Designing a minibinder for a MaoC-like domain

A site that combines an exposed strand edge with hydrophobic helices and charged flanks poses a mixed chemical problem: a binder must satisfy backbone hydrogen bonds and cover nonpolar surface without stranding charges away from water. The target here, a MaoC-like domain-containing protein from Chloroflexota, presented such a site.

Target sequence: MIQKDYNIGDQIGPINYIVSKEDVIDFTSLLESNVSFQRFTSVKEARKEKFPESIVPGNMHLILLSNFLMTAIKNITLKKMEIIFRHIVKQNIQLIIRGFITNVSYENDTKYYECDITIEDAQGISLVIANSKFIIK

Starting 68-residue binder: MTYIVRYGGHEIVVEFERRNGNVLLPSAVYPEDDDEDEDALLDFLYFNPFDDDDDDEDRRVVFEFEEL

Backbone model:
């Protein structure tokens, strides 16, 4: 089944989400399994002061944003994600994620979409802003 | 779905599992090459855009995806 085309101004989401401590532990465990124990322990110790256990790791936001699009848009193929971090995102807070299609263009007979995405807290403060470029196959 | 994800001179492979449920986490994340990209995984994990204490300008990171 072919999904309908998107147009400029179309909204993706919103969705409500909470990143739990368990989500962060699962994420870090995936990475640990691919790094030597000694190297991992050395880096973890060097960075513990600047990486409180109560936060969502910066690049975990790439995963969150990618899954937001992949869940909402059938047959998406991601090309680019640009992320601007406005504020630290704490674990276990209510997040609201939404996107807006901002551009549709053609390059070599391929249709490209751009989408602006925001992650806000329950008070409406933008914590993370992103722009994604993708195609739909 | 599996991508090579490029950022800041690094390459990692991210596998997303496509299912009927929402999947927040990837099923696998590993370096694109064997030995040389352990630092890429650690930098990916422990990236803190706010560890600089002087400016509160927005921190920006760009990721490029190549579908495998």
């Amino acid at each position: 089944m072919i999904q309908k085309d998107y147009n400029i101004g179309d909204q993706i989401g919103p969705i409500n989400y909470i990143v739990s401590k368990e989500d962060v532990i699962d994420f870090t465990s995936l990475l640990e399994s691919n790094v030597s124990f000694q190297r991992f322990t050395s880096v973890k110790e060097a960075r513990k002061e600047k990486f409180p256990e109560s936060i969502v790791p910066g690049n975990m936001h790439l995963i969150l944003l990618s899954n937001f699009l992949m869940t909402a848009i059938k047959n998406i193929t991601l090309k680019k994600m640009e992320i601007i971090f406005r504020h630290i995102v704490k674990q276990n807070i209510q997040l609201i994620i939404r996107g807006f299609i901002t551009n549709v263009s053609y390059e070599n007979d391929t249709k490209y979409y751009e989408c602006d995405i925001t992650i806000e807290d329950a008070q409406g403060i933008s914590l993370v802003i992103a722009n994604s470029k993708f195609i739909i196959k | 779905m599996t991508y090579i994800v490029r950022y800041g001179g690094h390459e990692i492979v991210v596998e997303f599992e496509r299912r009927n449920g929402n999947v927040l986490l990837p099923s696998a994340v590993y370096p694109e090459d064997d030995d040389e990209d352990e630092d890429a995984l650690l930098d990916f994990l422990y990236f803190n855009p706010f560890d600089d204490d002087d400016d509160d300008e927005d921190r920006r990171v760009v990721f490029e995806f190549e579908e495998l």

All structures and binding outcomes described here were computed, not measured in experiments.

Initially, the binder's fourth strand paired with the target strand running from Lys79 to Phe85. Its helix lay against target Phe27, Leu31 and Phe40, and the following loop reached target Phe51 and Phe85. Each trial altered the working design, the best binder so far.

Trial 1, p.Ala28Pro with p.Phe44Met, gave a predicted loss. On the binder's helix, Phe44 had touched target Phe27, Leu31, Asn59 and Leu62, whereas methionine kept only Asn59, suggesting that the ring filled this largely nonpolar space better. Binder Pro28 reached target Leu31, but its strand neighbour Val29 lost contacts, so either substitution could have mattered.

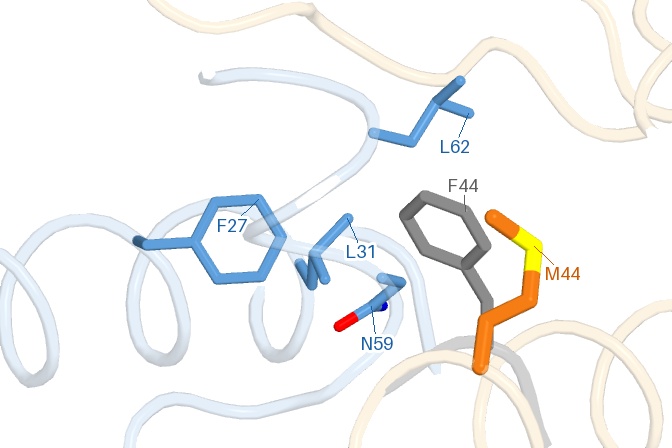
Substitution p.Phe44Met is shown with the old side chain gray, the new one orange, and target Phe27, Leu31, Asn59 and Leu62 blue. The close-ups each come from a single predicted structure, whose polar contacts are dashed; only those that persist from model to model count as bonds in the text.

Trial 2 combined p.Tyr3Phe, p.Asn22Ser and p.Phe44Asp, and ranked lower. Removing the hydroxyl from the binder's first-strand Tyr3 removed its hydrogen bond to the target Leu78 backbone. Binder Asp44 found no lasting partner, plausibly because a carboxylate suited the hydrophobic surroundings poorly. Position 22 remained peripheral.

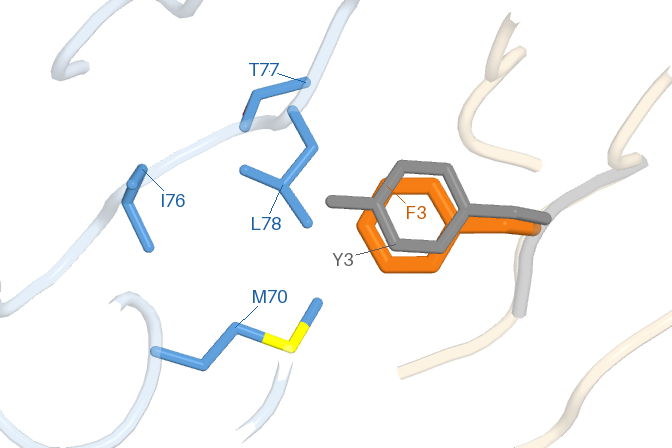
Substitution p.Tyr3Phe is shown beside target Met70, Thr77 and Leu78.

In trial 3, p.Asp58Glu and p.Phe65Glu produced a large predicted loss. Binder Asp58 had formed a salt bridge with target Arg86, while fourth-strand Phe65 had nestled among target Leu62, Leu78 and Met81. Burying a charge there would probably be costly, but the complex could not be modelled reliably.

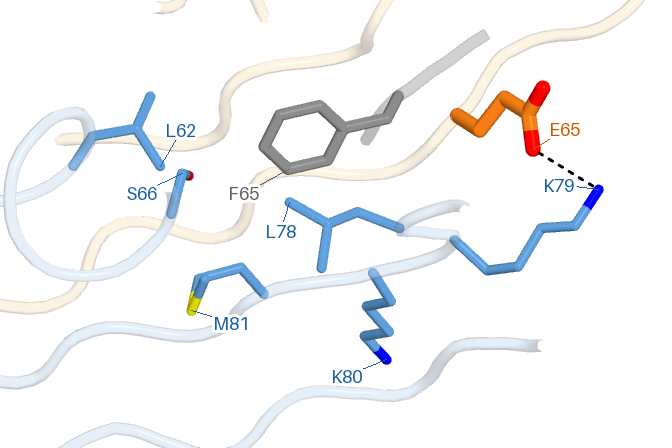
Substitution p.Phe65Glu is shown with target Leu62, Leu78 and Met81.

Trial 4, p.Tyr46Leu with p.Glu67Ser, left the ranking essentially unchanged. In the binder's loop, leucine traded tyrosine's broad contacts for target Ala46 and Arg47. Serine gave up a salt bridge to target Lys137, perhaps an exposed pairing of modest value. Neither was kept.

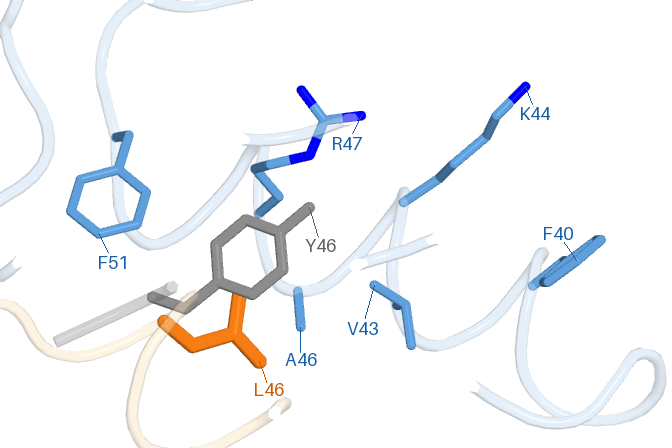
Substitution p.Tyr46Leu is shown among target Phe40, Ala46, Arg47 and Phe51.

Trial 5 introduced p.Tyr3Leu, p.Val23His and p.Asp51Phe, making a poorer predicted binder. Leucine lost the tyrosine's hold on target Met70 and Leu78, and histidine only grazed the surface. The loop phenylalanine added contact with target Ile88 and a backbone hydrogen bond to target Lys50, apparently too little to compensate.

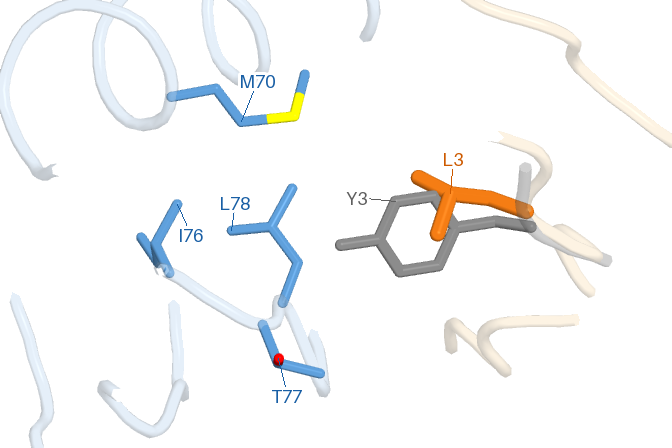
Substitution p.Tyr3Leu is shown near target Met70 and Leu78.

Trial 6, p.Leu24Tyr with p.Leu42Ile, brought a predicted gain, and both entered the working design. Helix residue 42 kept target Phe40 and Val43 but exchanged Val35 and Arg39 for Lys44 and Arg47. Third-strand residue 24 lost its backbone hydrogen bond to target Asn67, while binder Phe47 gained one to target Gly58. Isoleucine's branching may have reseated the helix and loop, although its effect was not isolated.

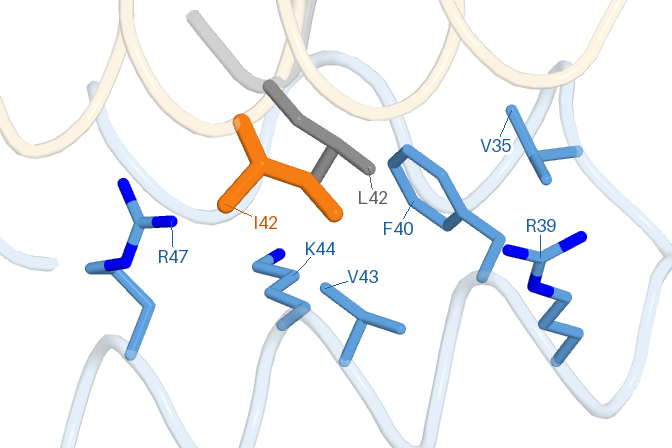
Substitution p.Leu42Ile is shown with target Phe40, Val43, Lys44 and Arg47.

In trial 7, p.Leu25Ser and p.Phe63Tyr ranked about level with the working design and were set aside. The fourth-strand tyrosine preserved contact with target Leu62 and Ile83 and added a hydrogen bond to target Asn59. Serine merely brushed target Asn67. A new hydrogen bond may only repay the cost of displacing water.

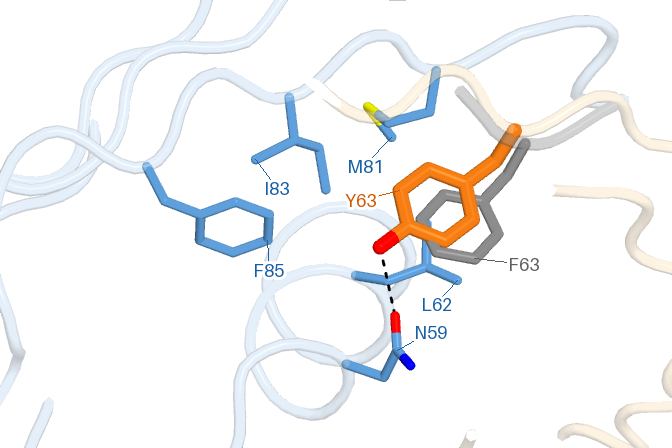
Substitution p.Phe63Tyr is shown with target Asn59, Leu62 and Ile83.

Trial 8 paired p.Arg59Asn with p.Phe63Tyr and made no appreciable predicted difference. Tyrosine again bonded to target Asn59. The loop asparagine retained the main-chain hydrogen bond to target Phe85, which needs no particular side chain. The working design stayed unchanged.

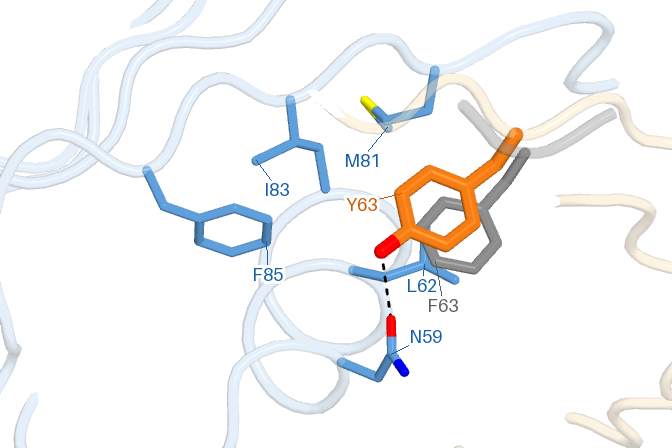
Substitution p.Phe63Tyr is shown beside target Asn59, Met81 and Phe85.

With p.Asp58Ser and p.Phe63Tyr, trial 9 ranked higher, and both were carried forward. Tyrosine made the same contacts as before. Binder Asp58 had by then no stable partner, and serine only skimmed target Ile84, Phe85 and Arg86. Since the earlier tyrosine pairings were neutral, removing charge from this acidic loop may have helped, alone or together with the tyrosine.

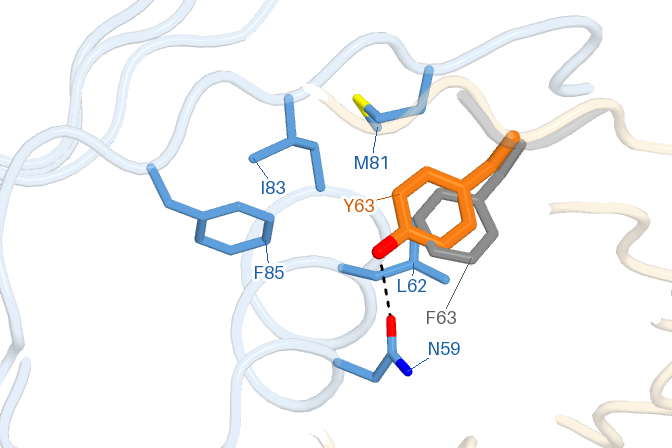
Substitution p.Phe63Tyr is shown among target Asn59, Leu62, Met81 and Ile83.

Trial 10, comprising p.Phe16Tyr, p.Ile42Gln and p.Phe65Leu, yielded a predicted loss. Tyrosine and glutamine added hydrogen bonds to target Ser66 and Arg47, respectively. Leucine maintained strand pairing but no longer reached target Leu62 or Met81, so lost hydrophobic packing may have outweighed the polar additions.

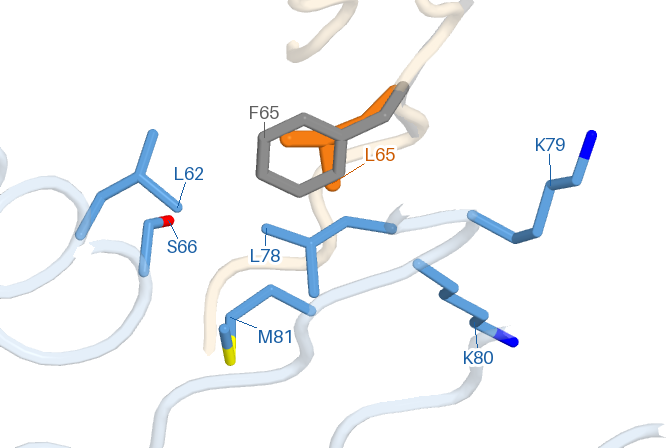
Substitution p.Phe65Leu is shown with target Leu62, Leu78 and Met81.

In trial 11, p.Tyr24Arg and p.Tyr63Lys made a far poorer predicted binder. Binder Tyr24 had by now settled against target Met70 and Thr71, contacts that arginine lacked. Lysine lost the bond to target Asn59 and the packing against target Met81 and Ile83. Both positions kept their backbone hydrogen bonds, which pointed to the exchange of rings for charged chains.

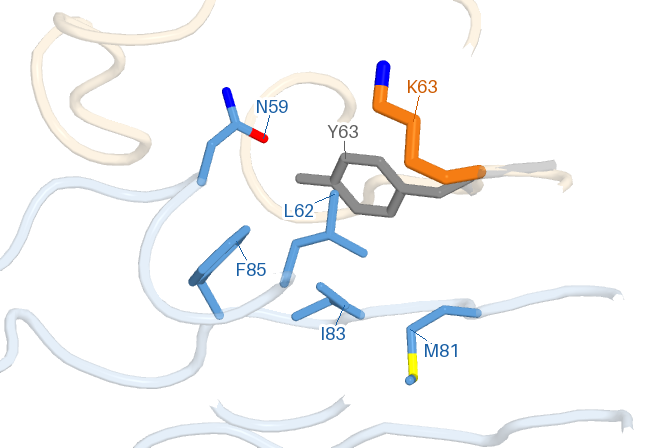
Substitution p.Tyr63Lys is shown with target Asn59, Met81 and Ile83.

Trial 12 tested p.Pro26Glu, p.Phe44Tyr and p.Leu45Tyr, and ranked lower. The binder shifted, and neither helix tyrosine held the patch around target Phe27. Glutamate also lost proline's close fit against target Leu30 and Ile63. The larger, more polar replacements may not have fitted, though the movement obscured individual effects.

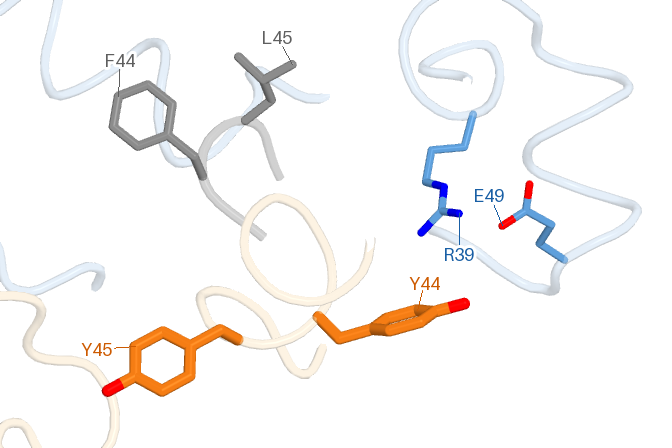
Substitutions p.Leu45Tyr and p.Phe44Tyr are shown near target Arg39 and Glu49, with the old binder overlaid on the new pose.

Trial 13, with p.Tyr3Leu, p.Asn22Gln and p.Asn48Ile, ranked far lower. Binder positions 3 and 22 lost their hydrogen bonds to target Leu78 and Thr71, respectively. Loop residue 48 moved from target Phe51 and Ile55 to Gly58 and Phe85. Disturbing several regions at once may explain the size of the drop.

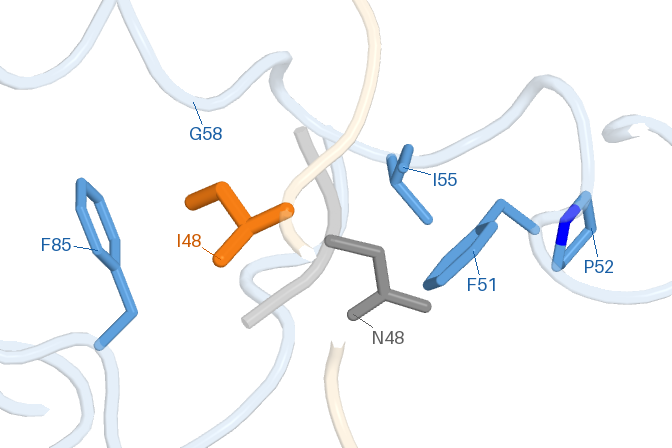
Substitution p.Asn48Ile is shown with target Phe51, Ile55, Gly58 and Phe85.

In trial 14, p.Tyr24Arg and p.Tyr46Ile led to a predicted loss. Arginine again gave up target Met70 and Thr71. Isoleucine made only glancing contacts where binder Tyr46 had spanned target Thr28, Lys48 and Phe51, perhaps because its shape suited the loop less well.

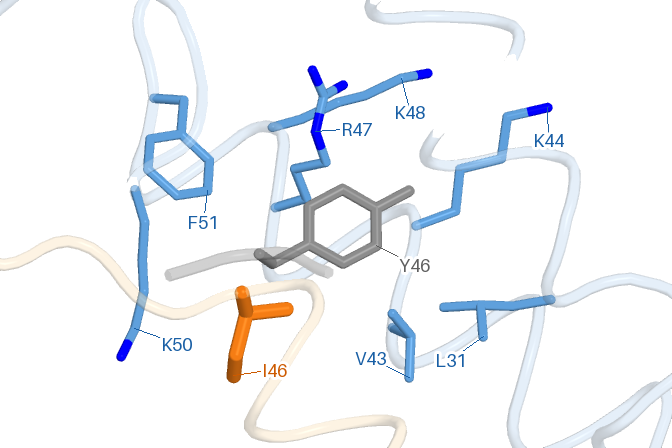
Substitution p.Tyr46Ile is shown beside target Arg47, Lys48 and Phe51.

Trial 15 combined p.Glu11Asn, p.Asn22Gly and p.Asp52Ser into a better predicted binder, which became the working design. The contacts did not explain this: binder positions 11 and 52 engaged the target neither before nor after, and glycine lost a backbone hydrogen bond to target Thr71. Reduced negative charge or eased backbone strain remained possibilities.

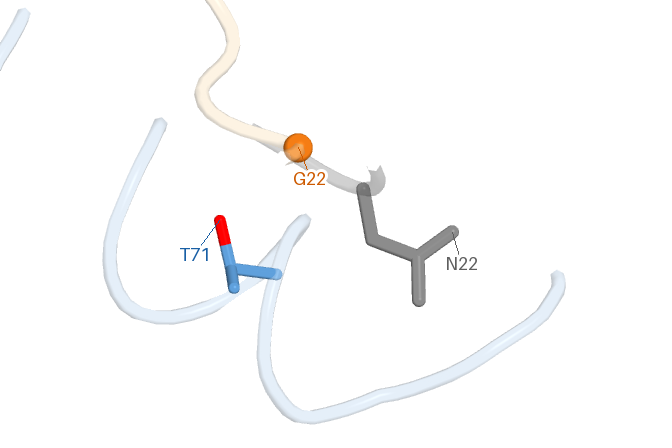
Substitution p.Asn22Gly is shown next to target Thr71.

Trial 16, p.Ile42Leu with p.Tyr46Glu, gave a large predicted loss. Leucine kept target Leu31 but released Phe40 and Lys44. Glutamate lay against target Arg47 and Lys50 without forming salt bridges, and lost tyrosine's contacts with target Thr28, Lys48 and Phe51. Nearby opposite charges apparently did not make up for the missing packing.

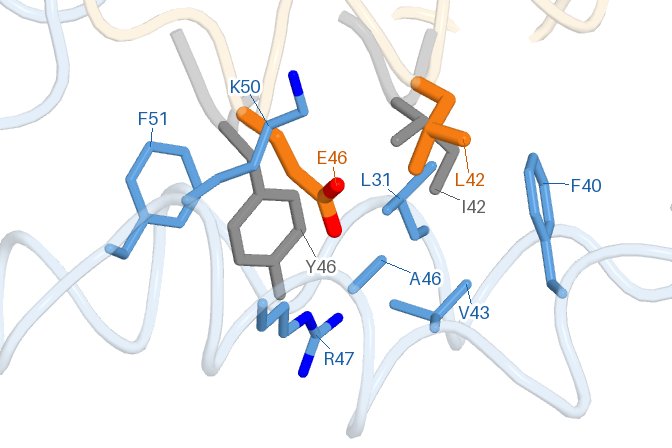
Substitutions p.Tyr46Glu and p.Ile42Leu are shown with target Leu31, Phe40, Arg47 and Phe51.

In trial 17, p.Val5Tyr, p.Ile42Phe and p.Phe50Tyr ranked much lower. Binder Tyr5 gained a hydrogen bond to target Ser66, and Tyr50 bonded to the target backbone from Phe85 to His87. However, binder residue 42 lost target Phe40, while binder Phe16 and Phe65 lost target Ser66 and Leu62, respectively. The added bulk may have crowded existing contacts.

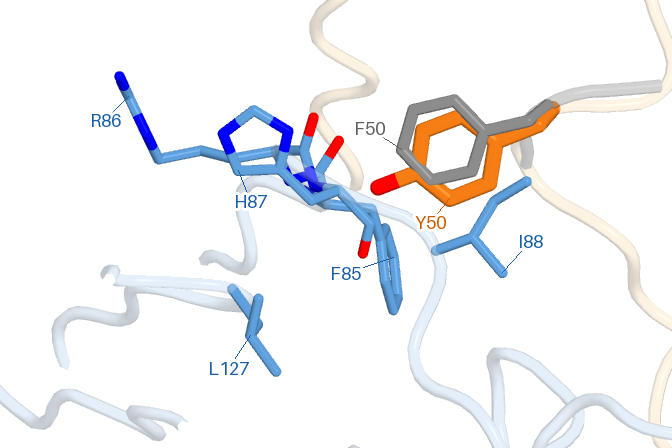
Substitution p.Phe50Tyr is shown with target Phe85, Arg86, His87 and Ile88.

The best design overall came from trial 15 and ranked far higher than the start. It carried p.Glu11Asn, p.Asn22Gly, p.Leu24Tyr, p.Leu42Ile, p.Asp52Ser, p.Asp58Ser and p.Phe63Tyr.

Final sequence: MTYIVRYGGHNIVVEFERRNGGVYLPSAVYPEDDDEDEDALIDFLYFNPFDSDDDDESRRVVYEFEEL

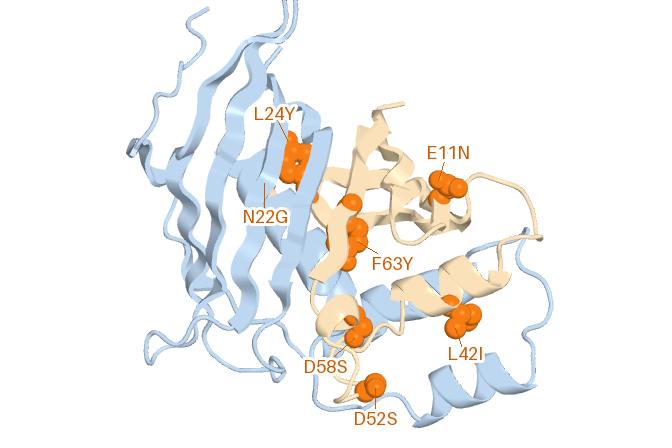
The final complex is shown with the target pale blue, the binder pale orange and the substituted side chains as orange spheres.

For this target, the predictions favored a paired edge strand carrying aromatic side chains: binder Tyr63 beside target Asn59, and Phe65 against target Leu62 and Met81. On the binder's helix they favored nonpolar Ile42, Phe44 and Leu45, covering target Phe27, Leu31 and Phe40. Binder Tyr3 supplied a hydroxyl to the target Leu78 backbone, and Tyr24 covered target Met70. Binder position 46 suited tyrosine and tolerated leucine, and fewer peripheral acidic residues accompanied gains. Because substitutions came in groups, these preferences were inferences. The predictions argued against charge at binder positions 24, 44, 46, 63 and 65, against extra bulk on the helix face, and against trading hydrophobic fit for additional hydrogen bonds.